Nanobody design against the chaperone modulatory protein CbpM

The target was CbpM, a chaperone modulatory protein from Betaproteobacteria, or possibly one domain of it. The site was a mostly helical surface, with hydrophobic patches set among charged side chains.

Target sequence: MRTPNQRHSHEEWEHTTEEVDLKIVQLAVMCNIRLLEPGVINRVLDNDTSLCHSDHQGAFEQLRGMVFLHYEIQKRLAGELGAADAAEVVARVRQHLLVRVGTQLGTPR

Starting nanobody: QVQLQESGGGLVQAGGSLRLSCAVSGIKLKYAEVYWYRQAPGKQRELVAIITTDGDTNYADSAKGRFTISRDNTKNTVYLQMDNLKPEDTAVYYCNAAIVLTDYWGQGTQVTVSS

The two are predicted to dock like this:
Amino acid sequence: MRTPNQRHSHEEWEHTTEEVDLKIVQLAVMCNIRLLEPGVINRVLDNDTSLCHSDHQGAFEQLRGMVFLHYEIQKRLAGELGAADAAEVVARVRQHLLVRVGTQLGTPR
Amino acid sequence: QVQLQESGGGLVQAGGSLRLSCAVSGIKLKYAEVYWYRQAPGKQRELVAIITTDGDTNYADSAKGRFTISRDNTKNTVYLQMDNLKPEDTAVYYCNAAIVLTDYWGQGTQVTVSS
């Protein structure tokens, strides 16, 4: 069901998505993990603890948790906004973050 | 190196069926949300279908009831089954795999539906 204020709902979801993704960036930097290098995010999701120094394993666990939260948010976003609007929100957040922090995370697209 | 390769496009008569494939290498597809888009000449690219990491699906209104997105994580491949095709479905179809803060695109496969 479409809300009367579709633009407001997009802004709310964009803010929520950005907050989670910024936390992912902060945790990746703490762990010295270059998430945008090919294959690195797969190793994070596969719980490859060798990616992060032993002093930062707590942050690594939090990083994994925030990535799974990112996926949960995307699922809810698609359910509330519909497929096309959800994809647009996600793409805007991704582009916004890559401009700000892409080089800290590895080779940007 | 991450590569997405679409296949299965071609020429088909209206009412026919095609199955598109998007084979992915360099990332594990089970961690990706995968989108099918299409773009007809002179038109903006439009979303067709989404499959999430846990297998939930969502479709554009133009695709509901006729198209089915699915995933085979053991083959690292996503499919778009297209039934009851119409001339309006003529477009280049692209897969897009999004994994957290980045995404990857294939080069597209042409689908042409003749009346």
């Amino acid at each position: 069901m479409r809300t009367p204020n579709q633009r407001h709902s997009h802004e709310e979801w964009e803010h929520t998505t950005e907050e989670v993704d910024l936390k992912i960036v902060q945790l990746a930097v703490m762990c010295n993990i270059r998430l945008l290098e090919p294959g690195v995010i797969n190793r994070v999701l596969d719980n490859d603890t060798s990616l992060c120094h032993s002093d930062h394993q707590g942050a690594f666990e939090q990083l994994r948790g925030m990535v799974f939260l990112h996926y949960e948010i995307q699922k809810r976003l698609a359910g509330e906004l519909g497929a096309a609007d959800a994809a647009e929100v996600v793409a805007r957040v991704r582009q916004h973050l890559l401009v700000r922090v892409g080089t800290q995370l590895g080779t940007p697209r | 190196q991450v590569q997405l390769q679409e296949s299965g496009g071609g020429l088909v008569q209206a009412g026919g069926s095609l199955r598109l494939s998007c084979a992915v290498s360099g990332i594990k597809l089970k961690y990706a949300e995968v989108y099918w888009y299409r773009q007809a000449p002179g038109k903006q690219r439009e979303l067709v279908a989404i499959i999430t990491t846990d297998g939930d699906t969502n479709y554009a209104d133009s695709a509901k009831g006729r198209f089915t997105i699915s995933r085979d994580n053991t083959k690292n491949t996503v499919y778009l089954q297209m039934d009851n095709l119409k001339p309006e479905d003529t477009a280049v179809y692209y897969c897009n795999a999004a994994i957290v803060l980045t995404d990857y695109w294939g080069q597209g496969t042409q689908v042409t539906v003749s009346s």

Residues are numbered sequentially along each chain, not by an antibody scheme. All structures and binding effects here were computed, and only experiments could confirm them. Each candidate was built on, and compared with, the best design so far, called the template. Swaps were always in the binder, and carried forward only where stated.

1. The first candidate changed Ala98 to Lys in CDR3, where the alanine grazed target Arg94. Per the model, this probably impaired recognition. The lysine packed on target Val90, but binder Asp103 lost its salt bridge to Arg94, perhaps because the added positive charge competed with the arginine.

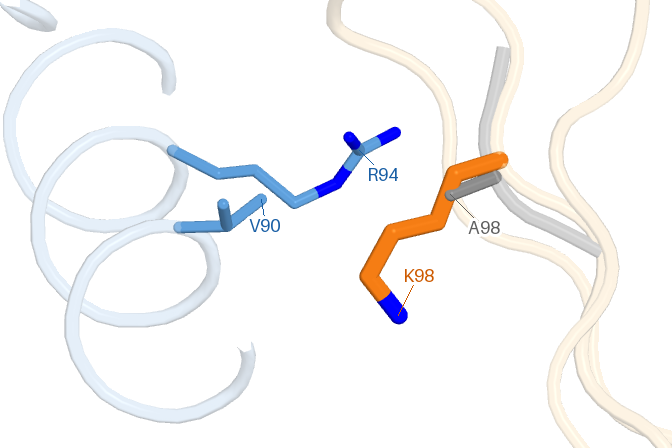
Ala98 to Lys near target Val90 and Arg94, with the old side chain gray, the new one orange and target residues blue. Throughout, dashed lines are the polar contacts of just the one model drawn; the description keeps to bonds found in a majority of the models.

2. Next came Lys28 to Leu in CDR1. The lysine lay against target Asn42 and Asp46, hydrogen-bonding to the first through its backbone and salt-bridging the second. The takeaway was that predicted binding deteriorated. Leucine kept the Asn42 contacts but lost Asp46, suggesting that the charge mattered.

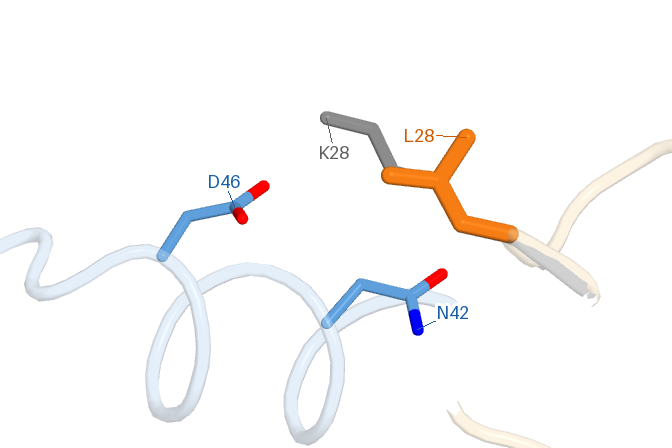
Lys28 to Leu, with target Asn42 and Asp46.

3. Consider Lys30 to Arg in CDR1 with Ile99 to Tyr in CDR3. The lysine brushed target Asp46, and the isoleucine rested on target Ile41. Together they left modelled binding about the same. Both new residues repeated those contacts. Binder Val2 and Ile27 reached target Pro38 and Gly39, respectively, while binder Leu101 left target Asp21, so gains and losses may have cancelled.

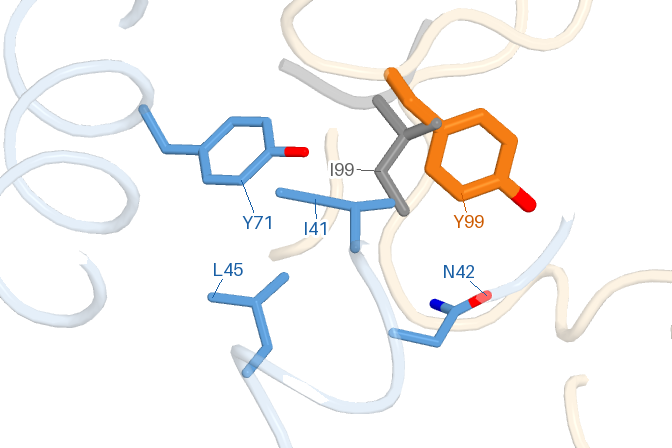
Ile99 to Tyr, with target Ile41, Asn42, Leu45 and Tyr71.

4. This candidate combined Gly26 to Glu, Asp56 to Glu and Leu101 to Trp. The glycine skimmed target Gly39 and Asn42, the CDR2 aspartate paired with target Lys75, and the leucine packed on target Asp21. With these in the binder, predicted affinity fell. Glu26 found no steady partner, and Glu56 kept the salt bridge. Trp101 hydrogen-bonded to Asp21 and spread across a hydrophobic patch including target Ile24, Val25 and Leu97. These contacts do not explain the decline.

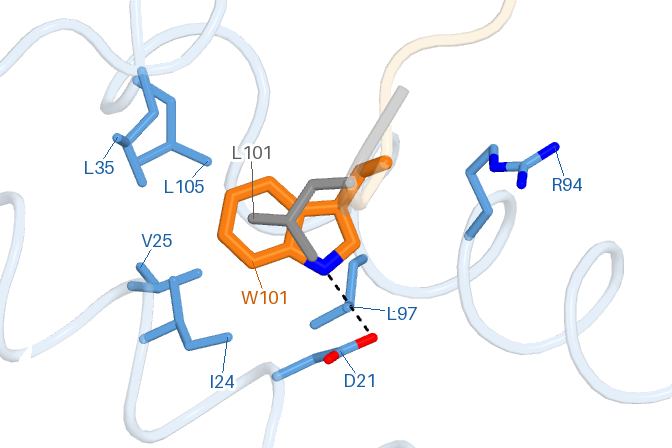
Leu101 to Trp among target Asp21, Ile24, Val25, Leu35, Arg94, Leu97 and Leu105.

5. Here the swaps were Ile50 to Val, Ile99 to Val and Asp103 to Gln. The isoleucines packed on target Ala83 and Ile41, respectively, and the aspartate bridged target Arg94 and Arg109. By the model, recognition probably suffered. Both valines kept their partners, but Gln103 merely rested on Arg94. Binder Gly26 gained a backbone hydrogen bond to target Asn42, as binder Tyr31 lost its packing there. The missing salt bridges were the likeliest cost.

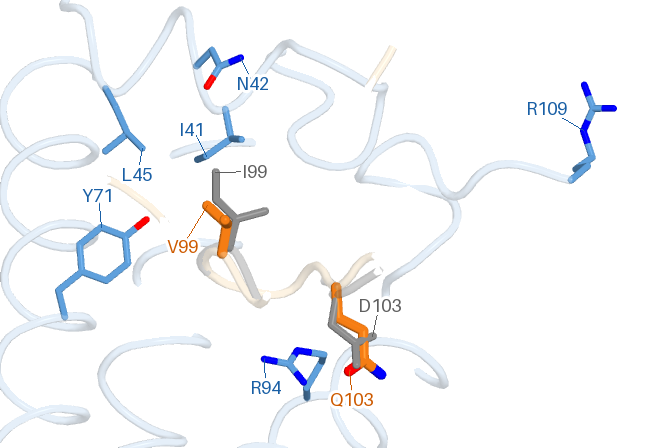
Ile99 to Val and Asp103 to Gln, with target Ile41, Tyr71, Arg94 and Arg109.

6. CDR1 then received Gly26 to His, Ile27 to Tyr and Tyr31 to His. The first two positions lightly touched target Asn42. Tyr31 packed on target Asn42, Leu45 and Asp46, hydrogen-bonded to Asp46, and made a backbone hydrogen bond with target Tyr71. The upshot was that predicted binding deteriorated sharply. The complex could not be modelled reliably, so losing the well-connected tyrosine was only one possible cause.

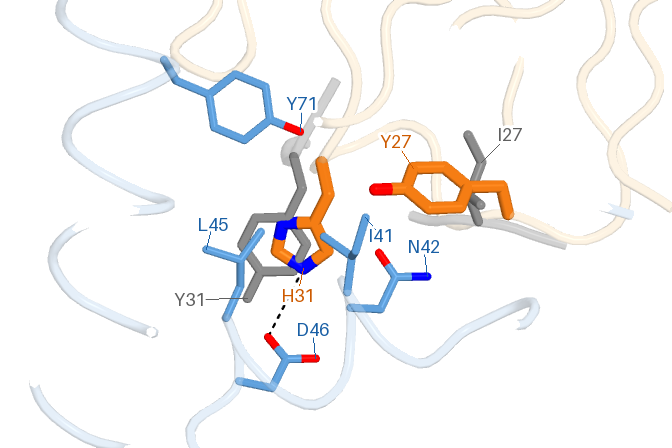
Tyr31 to His and Ile27 to Tyr, with target Ile41, Asn42, Leu45, Asp46 and Tyr71.

7. Take Ile27 to Gln with Asn58 to Val. The isoleucine grazed target Asn42, and the CDR2 asparagine sat on target Ala83. The pair made little difference to computed binding. Each replacement kept its predecessor's contact, suggesting some tolerance at both positions.

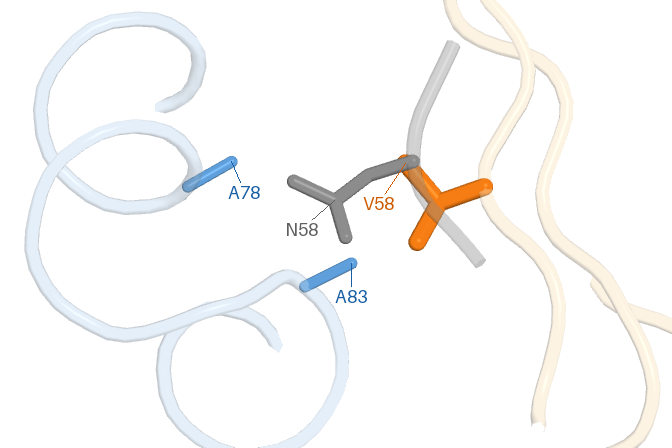
Asn58 to Val, with target Ala78 and Ala83.

8. Lys28 to Met returned to the lysine that engaged target Asn42 and Asp46. With methionine there, predicted affinity dropped. Like leucine, it held Asn42 and gave up Asp46. A long, flexible side chain apparently could not stand in for the positive charge.

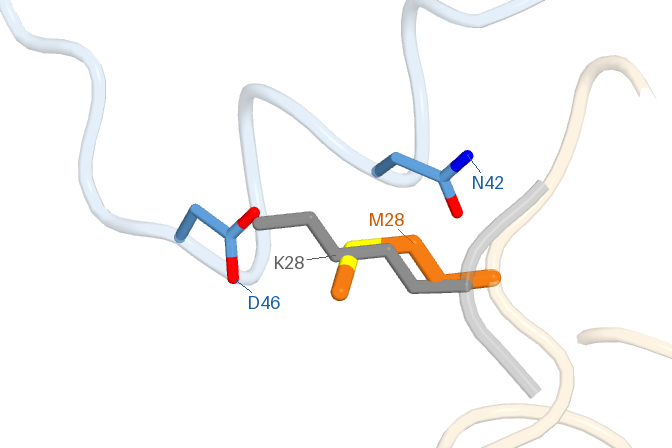
Lys28 to Met, with target Asn42 and Asp46.

9. Asp56 to Glu was now tried alone, lengthening a side chain that bridged target Lys75. According to the model, recognition probably stayed intact. This time the glutamate made no steady contact, so that bridge seemed dispensable, perhaps because binder Asp54 also paired with Lys75.

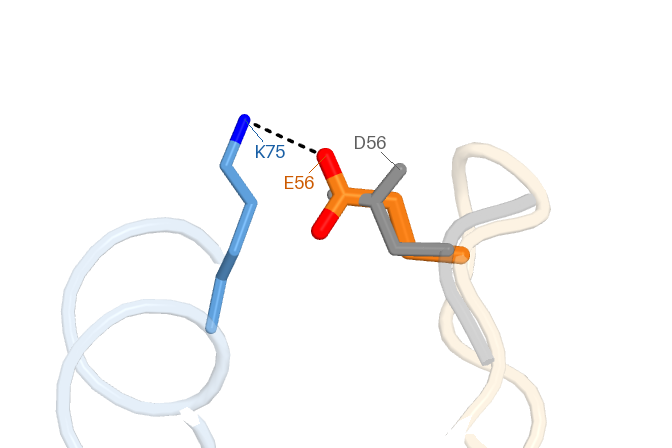
Asp56 to Glu beside target Lys75.

10. This candidate carried Glu33 to Thr in CDR1, plus Thr53 to Val and Asn58 to Tyr in CDR2. The glutamate brushed target Gln74, the threonine packed on target Tyr71, and the asparagine on target Ala83. The takeaway was that predicted binding improved, and this became the template. The partners stayed the same. Valine and tyrosine may have suited the aromatic ring and the alanine surface better, though no swap could be credited alone.

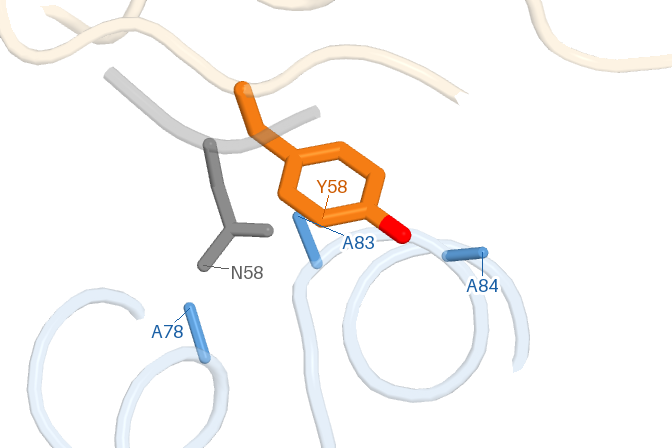
Asn58 to Tyr, with target Ala78, Ala83 and Ala84.

11. Now to Tyr35 to Lys, at the end of CDR1, where the ring lay on target Ala87. The swap hurt modelled binding. Lysine hardly reached the alanine, and a slender, charged side chain was probably poor cover for that nonpolar spot.

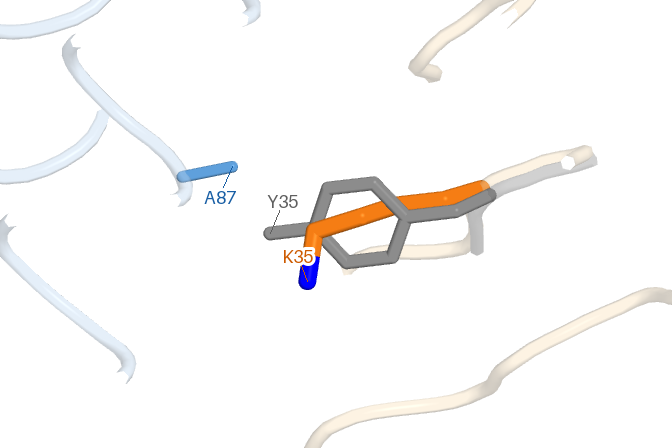
Tyr35 to Lys beside target Ala87.

12. The next set was Thr33 to Asp, Leu101 to Ile and Asp103 to Asn. The threonine grazed target Gln74, the leucine packed on target Asp21, and the aspartate bridged target Arg94. With these installed, computed affinity fell. Asp33 skimmed target Tyr71 and Gln74, and Ile101 added target Leu105. Asn103 still touched Arg94 but could not salt-bridge it, again implicating the lost charge.

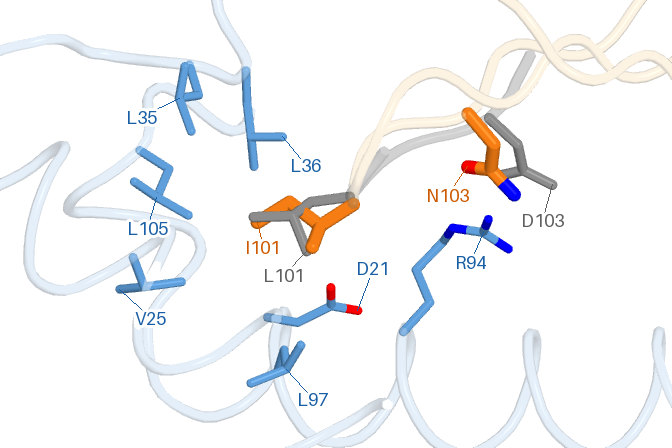
Leu101 to Ile and Asp103 to Asn, with target Asp21, Arg94, Leu97 and Leu105.

13. Tyr35 to Ile, Asp103 to Ser and Tyr104 to Phe came together. Binder Tyr35 had covered target Ala87, Asp103 had paired with target Arg94, and Tyr104 had brushed target Leu36. Per the model, the set probably weakened recognition. Ile35 and Ser103 only grazed their partners, Phe104 had none, and binder Asp54 came near the like-charged target Glu72. Any of these might have contributed.

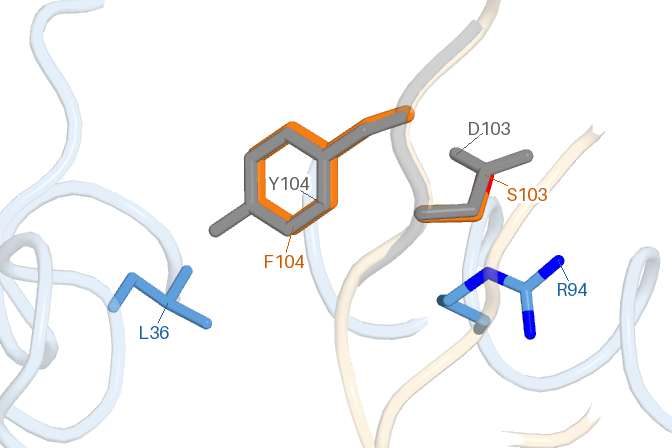
Asp103 to Ser and Tyr104 to Phe, with target Leu36 and Arg94.

14. Then came Tyr58 to Lys, Ile99 to Val and Thr102 to Gly, at positions packing on target Ala83, Ile41 and Leu36, respectively. In short, predicted binding deteriorated greatly. Val99 held Ile41, but Lys58 only skimmed target Ala78 and Gly79, and Gly102 scarcely met Leu36 or target Arg94. Packing thinned at separate places, and glycine may also have loosened CDR3.

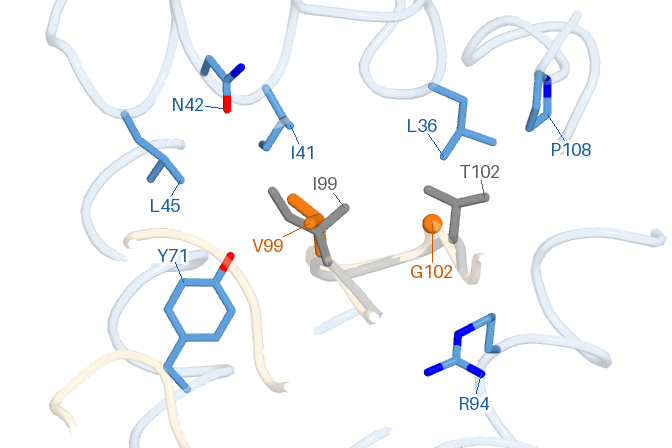
Ile99 to Val and Thr102 to Gly, with target Leu36, Ile41, Tyr71 and Arg94.

15. Consider Tyr31 to Phe, again with Tyr58 to Lys and Ile99 to Val. Tyr31 hydrogen-bonded to target Asp46, while the others rested on target Ala83 and Ile41. The combination hurt predicted binding. Phe31 kept the tyrosine's packing and backbone bond but, lacking a hydroxyl, lost the bond to Asp46. Lys58 shifted to target Ala78, and Val99 stayed on Ile41. Either tyrosine's loss could have been responsible.

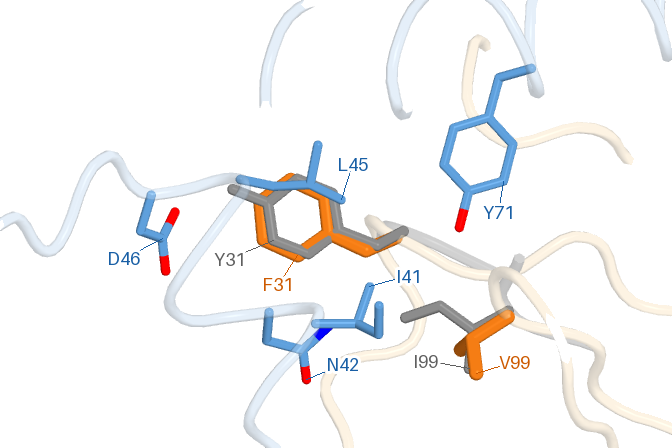
Tyr31 to Phe and Ile99 to Val, with target Ile41, Asn42, Leu45, Asp46 and Tyr71.

16. Asp103 to Glu lengthened the acid that packed on and bridged target Arg94. With glutamate in the binder, predicted affinity rose, and this became the template. The bridge survived, and binder Val100 gained a backbone hydrogen bond to Arg94. Binder Leu101 moved from target Asp21 to Leu97, and framework Leu47 reached target Ala87. The extra methylene probably let CDR3 settle better while keeping the charge pair.

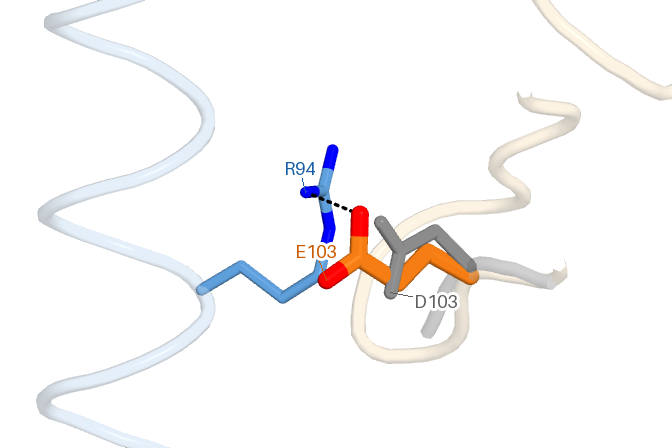
Asp103 to Glu beside target Arg94.

17. This candidate paired Tyr59 to Ser with Glu103 to Phe. The CDR2 tyrosine grazed target Ala83, and the glutamate bridged target Arg94. The model indicated that recognition was probably severely impaired. Ser59 had no steady contact, and Phe103 packed on target Val90 and Arg94. Binder Leu101 slid back from target Leu97 to Asp21, and binder Val100 left target His70. Hydrophobic bulk seemed no substitute for the acid, although Ser59 may have shared the blame.

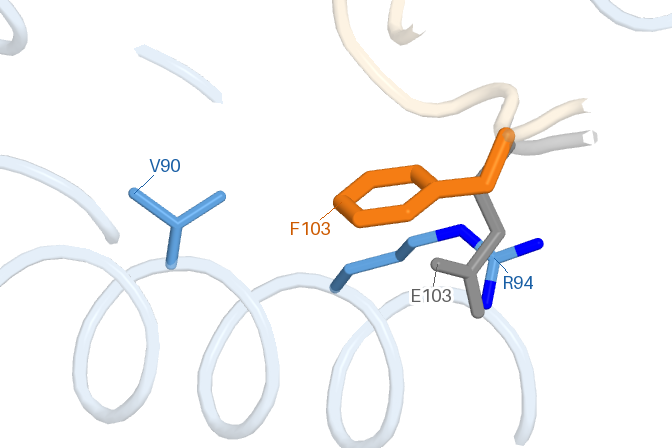
Glu103 to Phe, with target Val90 and Arg94.

18. Lys30 to Arg and Ile99 to Tyr were applied to the current template, in which the lysine had no steady partner and the isoleucine packed on target Ile41. The takeaway was that modelled binding improved, making this the template. Arg30 now salt-bridged target Asp46, and Tyr99 stayed on Ile41. Binder Val2 and Ile27 reached target Pro38, with Ile27 also on Gly39, though binder Val100 left target Val67. The same pair had been neutral earlier, so the intervening swaps may have positioned the arginine to pair.

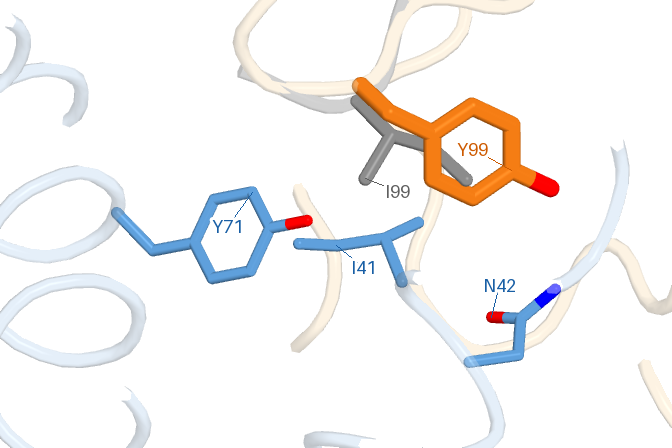
Ile99 to Tyr, with target Ile41, Asn42 and Tyr71.

19. Take Lys28 to Ile, Val53 to Leu and Tyr104 to Arg. The lysine bonded to target Asn42 and Asp46, the valine packed on target Tyr71, and the tyrosine brushed target Pro38. Together they badly hurt predicted binding, and no trustworthy arrangement of the complex emerged. Removing the lysine's charge fitted the earlier pattern, but the other swaps could not be excluded.

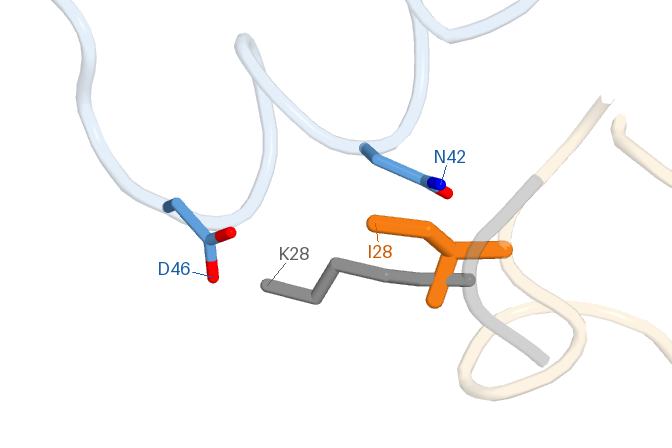
Lys28 to Ile, with target Asn42 and Asp46.

The best design was candidate 18, which had a confidently modelled interface and was predicted to bind far better than the start. It carried Lys30 to Arg, Glu33 to Thr, Thr53 to Val, Asn58 to Tyr, Ile99 to Tyr and Asp103 to Glu.

Final nanobody: QVQLQESGGGLVQAGGSLRLSCAVSGIKLRYATVYWYRQAPGKQRELVAIITVDGDTYYADSAKGRFTISRDNTKNTVYLQMDNLKPEDTAVYYCNAAYVLTEYWGQGTQVTVSS

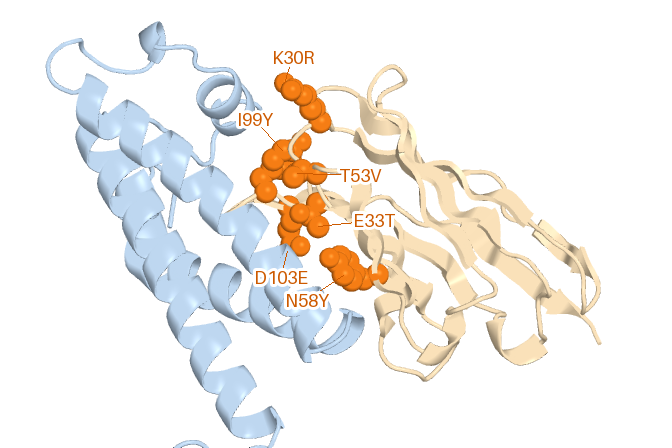
The final complex, with the target pale blue, the binder pale orange and side chains that differ from the start as orange spheres.

For this target, the predictions favored complementary charges with close packing between them. Target Asp46 was best met by binder Lys28, Arg30 and the hydroxyl of Tyr31. Target Arg94 wanted an acid at binder position 103, preferably glutamate. Target Lys75 paired with binder Asp54 and Asp56, although the latter bridge seemed optional.

For packing, the models favored binder Tyr35, Leu47, Ile50 and Tyr58 over the patch of target Ala78, Ala83, Ala84 and Ala87, with binder Val53 on target Tyr71. In CDR3, Tyr99 covered target Ile41, Val100 met Ile24 and His70, Leu101 met Leu97, and Thr102 met Leu36. Several of these preferences rested on combined swaps or on contacts alone.

The predictions argued against neutral residues at binder positions 28 and 103, and against lysine at 35 or 98. More tentatively, they disfavored replacing Tyr31, putting lysine at 58 or glycine at 102, and counting on added bulk such as Trp101 to improve the fit.